# Editing a minibinder against a sigma factor

The target is a bacterial sigma-70 family RNA polymerase sigma factor.

Target sequence: MAEEIDLTELVRRHQASVWRYLRFLGCPEALADDLTQETFLKLLEHPPEQRSRSQTSAWLRTVARNHYLMALRRSSKLESVENIDELDAAWESSEGDDEGESYRLALRECLKTLAERARRAIDLQYSSEASRADIARSLGMDPEGAKTLLRRAREHLRHCIEKRLRP

Starting binder sequence: NPLEILRQVRVEPMIIAIKKYQNKVKKGKGSKKILLKKLIKKLRKQLIFFRALFRIVSKIIRKIKKKKKKKK

Backbone model:
Amino acid sequence: MAEEIDLTELVRRHQASVWRYLRFLGCPEALADDLTQETFLKLLEHPPEQRSRSQTSAWLRTVARNHYLMALRRSSKLESVENIDELDAAWESSEGDDEGESYRLALRECLKTLAERARRAIDLQYSSEASRADIARSLGMDPEGAKTLLRRAREHLRHCIEKRLRP
Amino acid sequence: NPLEILRQVRVEPMIIAIKKYQNKVKKGKGSKKILLKKLIKKLRKQLIFFRALFRIVSKIIRKIKKKKKKKK
Repeated sequence: MAEEIDLTELVRRHQASVWRYLRFLGCPEALADDLTQETFLKLLEHPPEQRSRSQTSAWLRTVARNHYLMALRRSSKLESVENIDELDAAWESSEGDDEGESYRLALRECLKTLAERARRAIDLQYSSEASRADIARSLGMDPEGAKTLLRRAREHLRHCIEKRLRP
Repeated sequence: NPLEILRQVRVEPMIIAIKKYQNKVKKGKGSKKILLKKLIKKLRKQLIFFRALFRIVSKIIRKIKKKKKKKK
């Protein structure tokens, strides 16, 4: 009697937003690709019985974030998400359902406003599997300096994006 | 962008596998629980394959970008 959920539709509808949410949290592209698929594997194992679109989207974000935190714990990189709560709050305020394209455009423009060193640090973190120490070495700074640089760069991006997406 | 193309290629095999699973369940071709286990196992194998492929493609893209940067 209950209406059967179309799992292929859920994947098509949500895969891009889950991927972008992970990227927004600071997840590198390769890991974001993997964790997006892992998130949908979790959905298949525990299919929603009676959830709205927004409830399903929120659940998928929770699963994806937990996967990312577990991956960071395994690689001893948990410190790279010091501001994850701030990023989650920013994501929720941006209402990421229909605004994924607007978010991507805002992010692209905001990346141009970063200082060259900060932009390189962000690019290395998101484009490669470089460790915090590898990023610091590539930029000619100590690991604690690289940690601070990345934190400030993410804060700058969050603020810039929020400002650009404000109606 | 080759990485964006690779990302889309990963999604389609997942959807095809899910459709095959749903069809088998609809036609009563076995236990839903057993069919789901087989689907999950297949999708995990796909994940491992695409993880390896992505690493190869990413290395190639970085090498191409390095050559273009040097020529400019």

All structures and binding outcomes here are computed predictions, not experimental measurements.

1. The first mutant changes binder Gln22 to Glu, Gln46 to Met and Arg55 to Lys, and ranks worse than the starting design, which remains the incumbent. Originally Gln22 grazes target Ile5 through Thr8, Gln46 grazes target Gln37, and Arg55 has no regular partner. The mutant cannot be placed reliably; a new acid near target Asp6 is one possible cause.

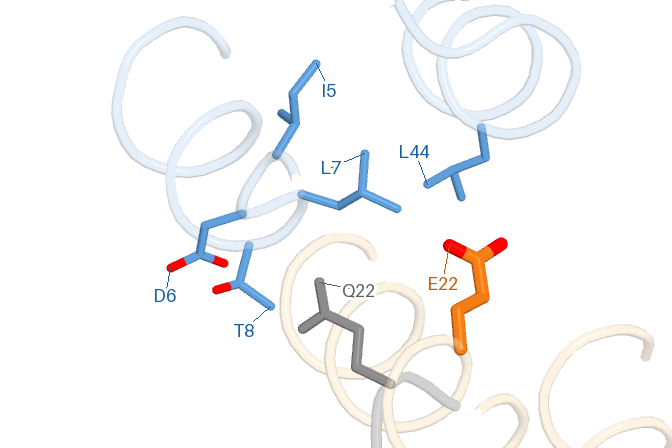
Gln22 to Glu, overlaid on the incumbent's pose near target Asp6, Leu7 and Thr8, with the old side chain gray, the new orange and target residues blue. The close-ups each come from a single predicted structure, whose polar contacts are dashed; the text goes by what most predictions agree on, which may be fewer bonds.

2. With Met14 to Phe, Ile15 to Ala and Leu47 to Gly, predicted binding is reduced. The original side chains cover target Phe40, the Thr8/Val11/Arg12 patch and Gln37/Glu38, respectively, and the mutant's pose is uncertain. Glycine removes packing and tends to destabilize helices, making it a plausible but unproven culprit.

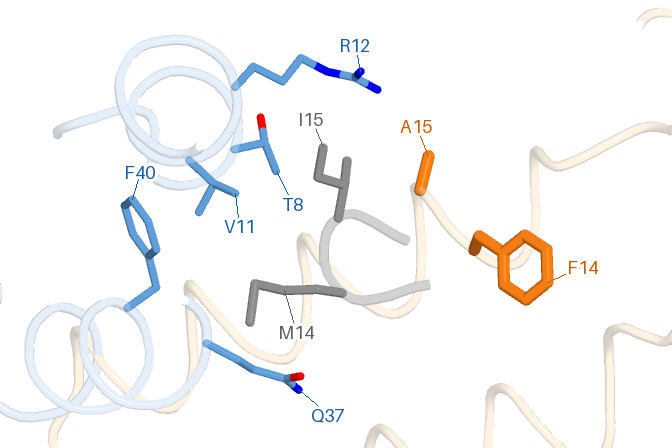
Met14 to Phe and Ile15 to Ala, overlaid near target Val11, Arg12 and Phe40.

3. Combining Ile15 to Ala, Gln22 to Glu and Phe54 to Arg sends computed binding down. The edits trim the side chain against target Val11, again put an acid near target Asp6, and replace the ring on target Ala30 with a charge. No dependable pose emerges to distinguish these effects.

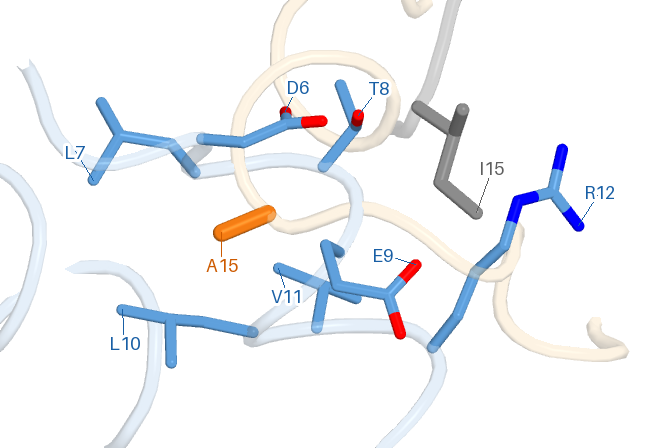
Ile15 to Ala, overlaid near target Thr8, Val11 and Arg12.

4. The mutant carrying Arg10 to Met, Leu43 to Met and Leu47 to Ile ranks worse. Binder Arg10 lies against target Asp33, salt-bridges Asp34 and hydrogen-bonds to Gln37, while the leucines meet target Gln37, Glu38 and Leu41. The new contacts are uncertain, but methionine cannot supply that salt bridge, which may matter.

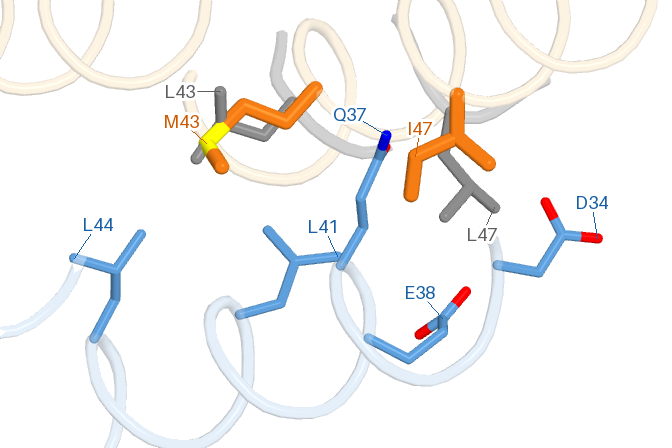
Leu47 to Ile and Leu43 to Met beside target Gln37, Glu38 and Leu41.

5. Next come Leu3 to Lys, Arg10 to Tyr and Arg55 to Tyr, and predicted binding is reduced. No clear pose results. Of the three original residues only Arg10 consistently engages the target, so losing its charge beside target Asp33 and Asp34 is the likeliest explanation.

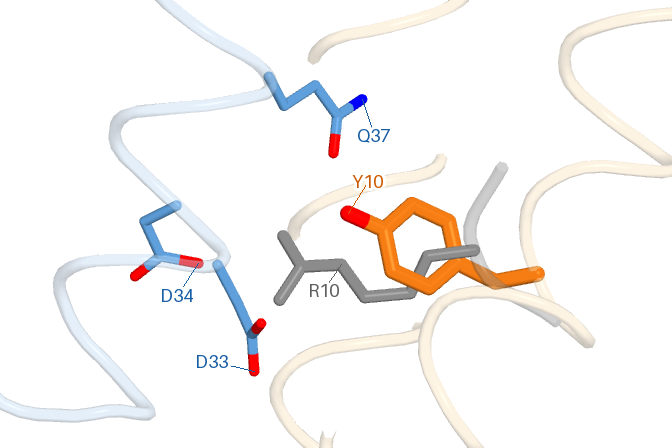
Arg10 to Tyr, overlaid near target Asp33, Asp34 and Gln37.

6. With Val11 to Phe and Lys19 to Glu, computed binding goes up, and this mutant becomes the incumbent. Where valine meets only target Gln15, the ring also reaches Thr36 and Gln37. Glu19 only skims target Thr8, but the edit removes a positive charge near target Arg12. Binder Gln22 also gains hydrogen bonds to target Asp6 and the Leu7 backbone. Both fuller packing and reduced repulsion may contribute.

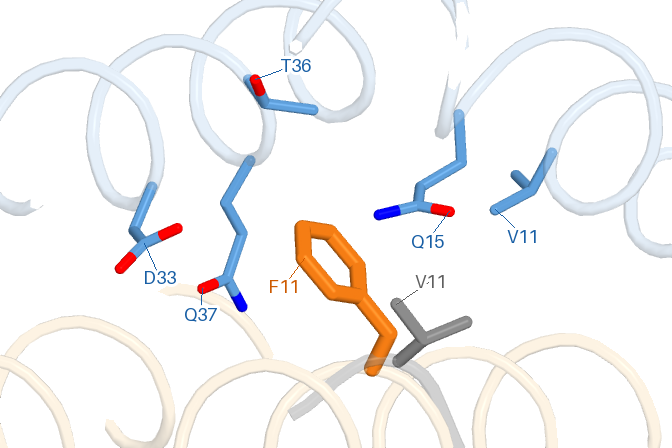
Val11 to Phe beside target Gln15, Thr36 and Gln37.

7. Changing Phe11 to Asn, Gln22 to Asn and Ile40 to Tyr gives a mutant that ranks far worse. Its placement is unresolved, leaving several suspects. Asn11 lacks the ring that covers target Gln15, Thr36 and Gln37; Asn22 may fall short of glutamine's hydrogen-bond partners; and Tyr40 may crowd target Leu44 and Glu45.

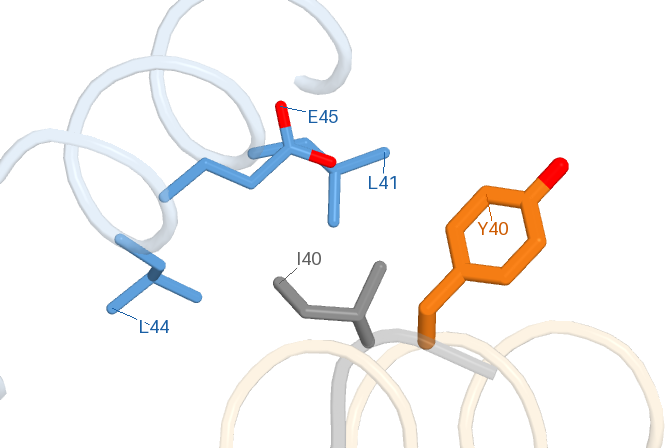
Ile40 to Tyr, overlaid near target Leu41, Leu44 and Glu45.

8. After Leu47 to His and Arg51 to Leu, computed binding goes down. In the incumbent, Leu47 rests on target Gln37 and Glu38, and Arg51 pairs with target Asp34. The mutant finds no convincing pose, perhaps because it gives up both an aliphatic contact and a complementary charge.

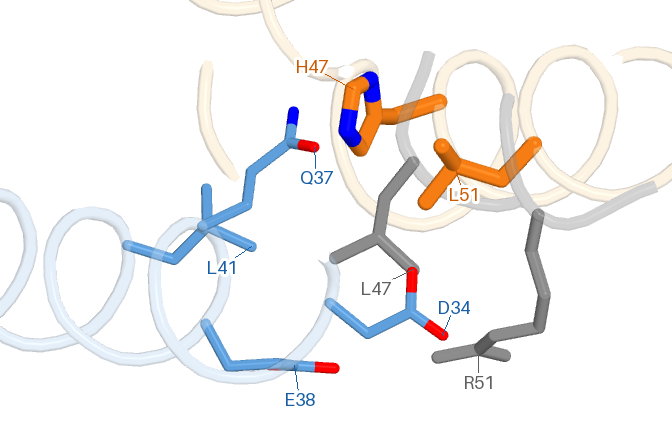
Leu47 to His and Arg51 to Leu, overlaid near target Asp34, Gln37 and Glu38.

9. This mutant has Ile15 to Leu, Arg44 to Lys and Gln46 to His, and its predicted binding is reduced. Leu15 keeps isoleucine's partners, and His46 has no regular contact. Arg44 bridges target Glu38 and Glu45 while lying on Leu41, whereas lysine retains only Glu45. Other contacts also shift, but this suggests that charge alone cannot replace arginine's reach and broad guanidinium group.

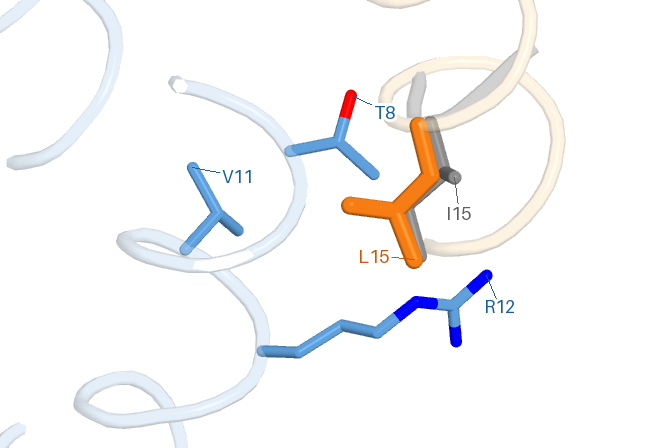
Ile15 to Leu near target Thr8, Val11 and Arg12, with the old binder superposed.

10. With Met14 to Phe, Phe54 to His and Lys69 to Tyr, predicted binding is improved, and all three carry forward. Phe14 keeps methionine's contacts with target Gln37 and Phe40 and adds Val11. His54 still sits on target Ala30, and Tyr69 stays off the interface. Better hydrophobic filling by Phe14 is the natural reading, although that edit is not isolated.

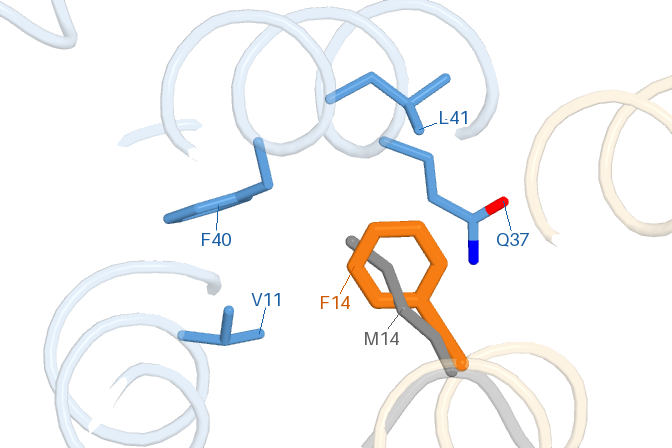
Met14 to Phe among target Val11, Gln37, Phe40 and Leu41.

11. The mutant with Pro13 to Phe, Leu36 to Lys and Gln46 to Met ranks better and takes over as incumbent. Binder position 36 trades packing against target Leu44 for a hydrogen bond to its backbone. The pose shifts, and binder Gln22 gains hydrogen bonds to target Thr8 while Phe14, Ile18 and Glu19 of the binder lose some packing. Neither Phe13 nor Met46 holds a target contact, though removing proline may steady the first helix.

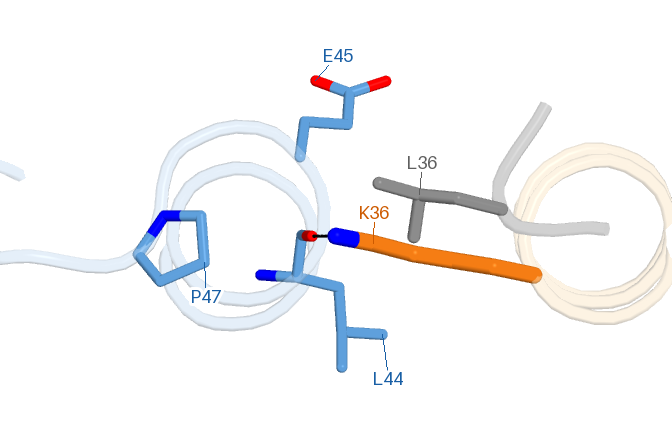
Leu36 to Lys beside target Leu44, Glu45 and Pro47.

12. On changing Phe14 to Trp, Glu19 to Arg and Lys32 to His, computed binding goes down. Trp14 keeps the ring's partners and hydrogen-bonds to target Gln37, but binder Arg10 loses contacts with that residue. Arg19 restores a positive charge near target Arg12, and position 32 is unengaged either way. Repulsion, crowding around Gln37, or both could be responsible.

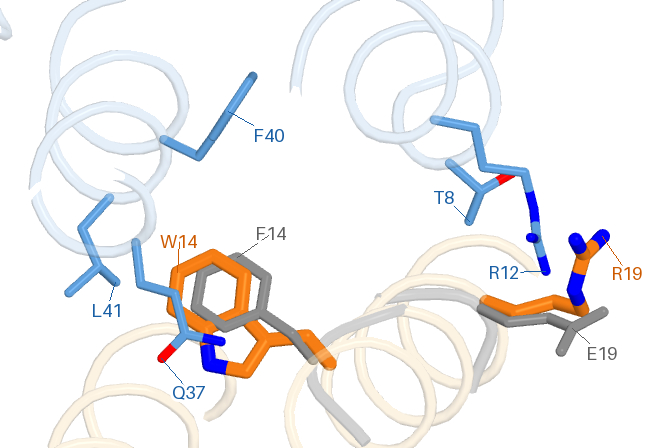
Phe14 to Trp and Glu19 to Arg near target Arg12, Gln37 and Phe40, with the old binder superposed.

13. Pairing Glu19 to Leu with Arg44 to His reduces predicted binding sharply. Leu19 settles against target Thr8, although binder Gln22 loses hydrogen bonds to the nearby target backbone. His44 still touches target Leu41 but, shorter and mostly neutral, forfeits the salt bridges to Glu38 and Glu45. Together with the lysine in mutant 9, this points toward a preference for arginine.

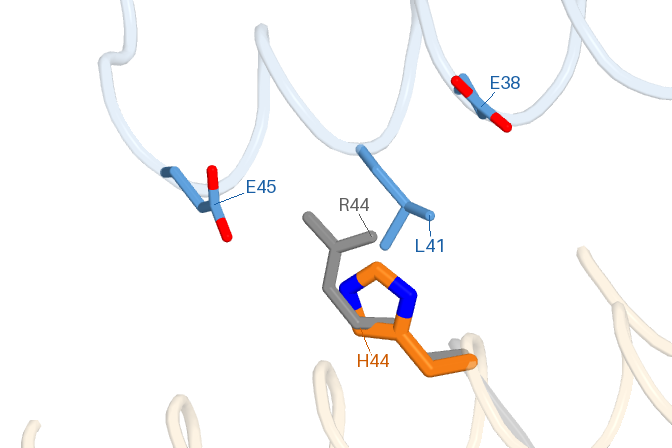
Arg44 to His beside target Glu38, Leu41 and Glu45.

14. With Ile15 to Ala, Ile18 to Val and Lys33 to Glu, computed binding goes up, giving a new incumbent. Ala15 keeps target Arg12 but releases Val11; Val18 reaches target Thr8 and Leu44 as well as Leu7; Glu33 has no regular partner. Smaller side chains may let the helix seat closer: binder Phe11 gains target Trp19 and a backbone hydrogen bond with Gln15, and binder Phe14 regains target Val11. Binder Arg7 and Lys36 lose polar contacts. Ala15 also appears in mutants 2 and 3, so their setbacks probably reflect the accompanying edits or background.

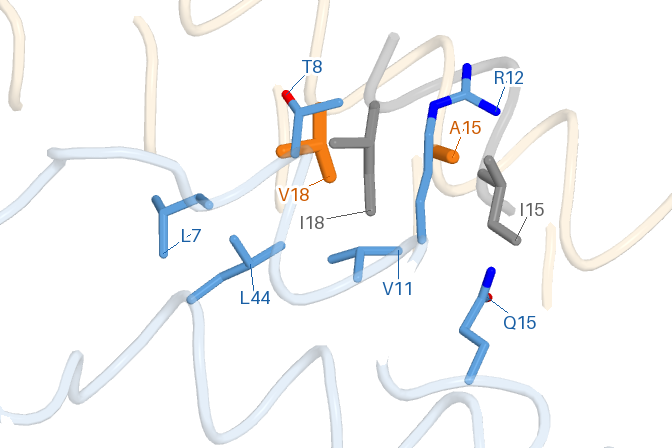
Ile18 to Val and Ile15 to Ala near target Leu7, Thr8, Arg12 and Leu44.

15. Together, Phe14 to Glu, Ile16 to Met and Lys32 to Glu rank far worse. Glu14 hydrogen-bonds to target Gln15 and keeps Gln37, but abandons Val11, Phe40, Leu41 and Leu44. Placing a carboxylate by that hydrophobic patch is probably costly. Glu32 also breaks the salt bridge that Lys32 now makes with target Glu4, while position 16 merely brushes target Arg12 in both designs.

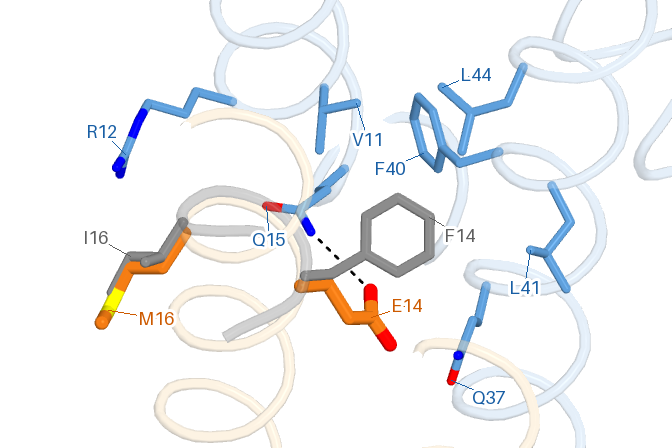
Phe14 to Glu and Ile16 to Met near target Arg12, Gln15, Phe40 and Leu41.

16. For Phe11 to Ala, Glu12 to Asn and Lys32 to Pro, predicted binding is greatly reduced. Ala11 keeps the backbone hydrogen bond but loses the ring's packing against target Gln15, Trp19 and Thr36. The salt bridges from Glu12 to target Arg12 and from Lys32 to target Glu4 vanish too. Any of these may matter, though both mutants that remove Phe11 fall steeply.

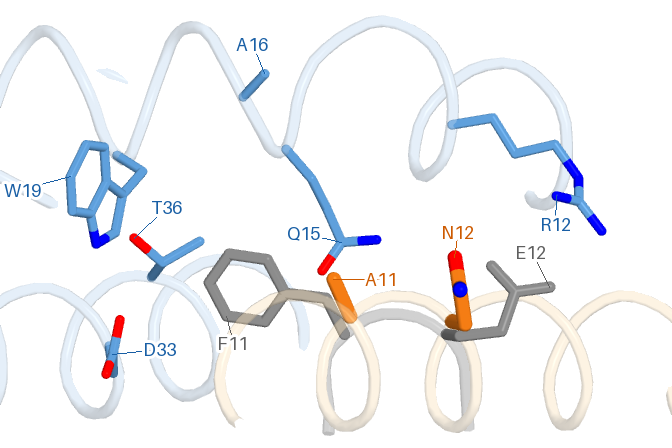
Phe11 to Ala and Glu12 to Asn near target Arg12, Gln15, Trp19 and Thr36.

17. Ala17 to Ser and Arg51 to Gln leave predicted binding essentially unchanged, and the incumbent stays. Position 17 has no regular target contact in either form. Gln51 remains against target Asp34, replacing the salt bridge with a hydrogen bond, so a neutral polar partner appears sufficient here.

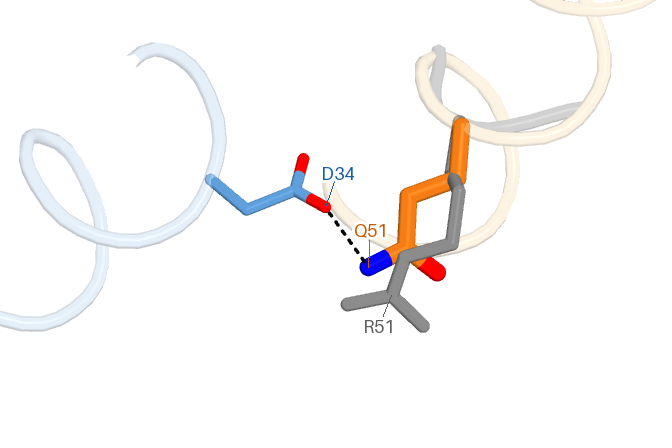
Arg51 to Gln beside target Asp34, with the old binder superposed.

The best design is mutant 14, which also carries the edits of mutants 6, 10 and 11. It ranks far better than the start and has a confidently predicted interface.

Final binder sequence: NPLEILRQVRFEFFAIAVEKYQNKVKKGKGSKEILKKKLIKKLRKMLIFFRALHRIVSKIIRKIKKKKYKKK

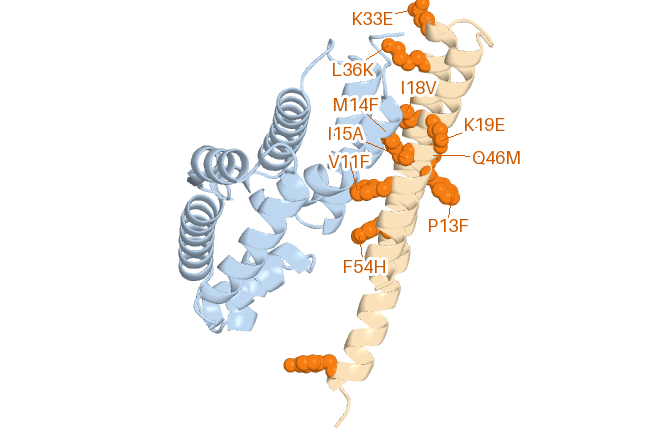
The final complex, with the target pale blue, the binder pale orange and side chains that differ from the start as orange spheres.

Because the edits come in groups, preferences at single positions remain inferences. On the binder's first helix, the predictions favor phenylalanine at 11, against target Gln15, Trp19 and Thr36, and at 14, against target Val11, Phe40, Leu41 and Leu44. They favor small side chains at 15 and 18 alongside these rings, acids at 12 and 19 facing target Arg12, and glutamine at 22 to hydrogen-bond with target Thr8.

Along the target's acidic stretch, they favor binder Arg10 at target Asp34 and binder Arg44 between target Glu38 and Glu45, supported by aliphatic residues at binder positions 40, 43 and 47 and a hydrogen-bond donor at 51. Binder Lys32 adds a salt bridge to target Glu4. The changes to avoid, on these predictions, are shrinking Phe11, putting an acid at 14 or a positive charge at 19, and giving up the arginines at 10 and 44.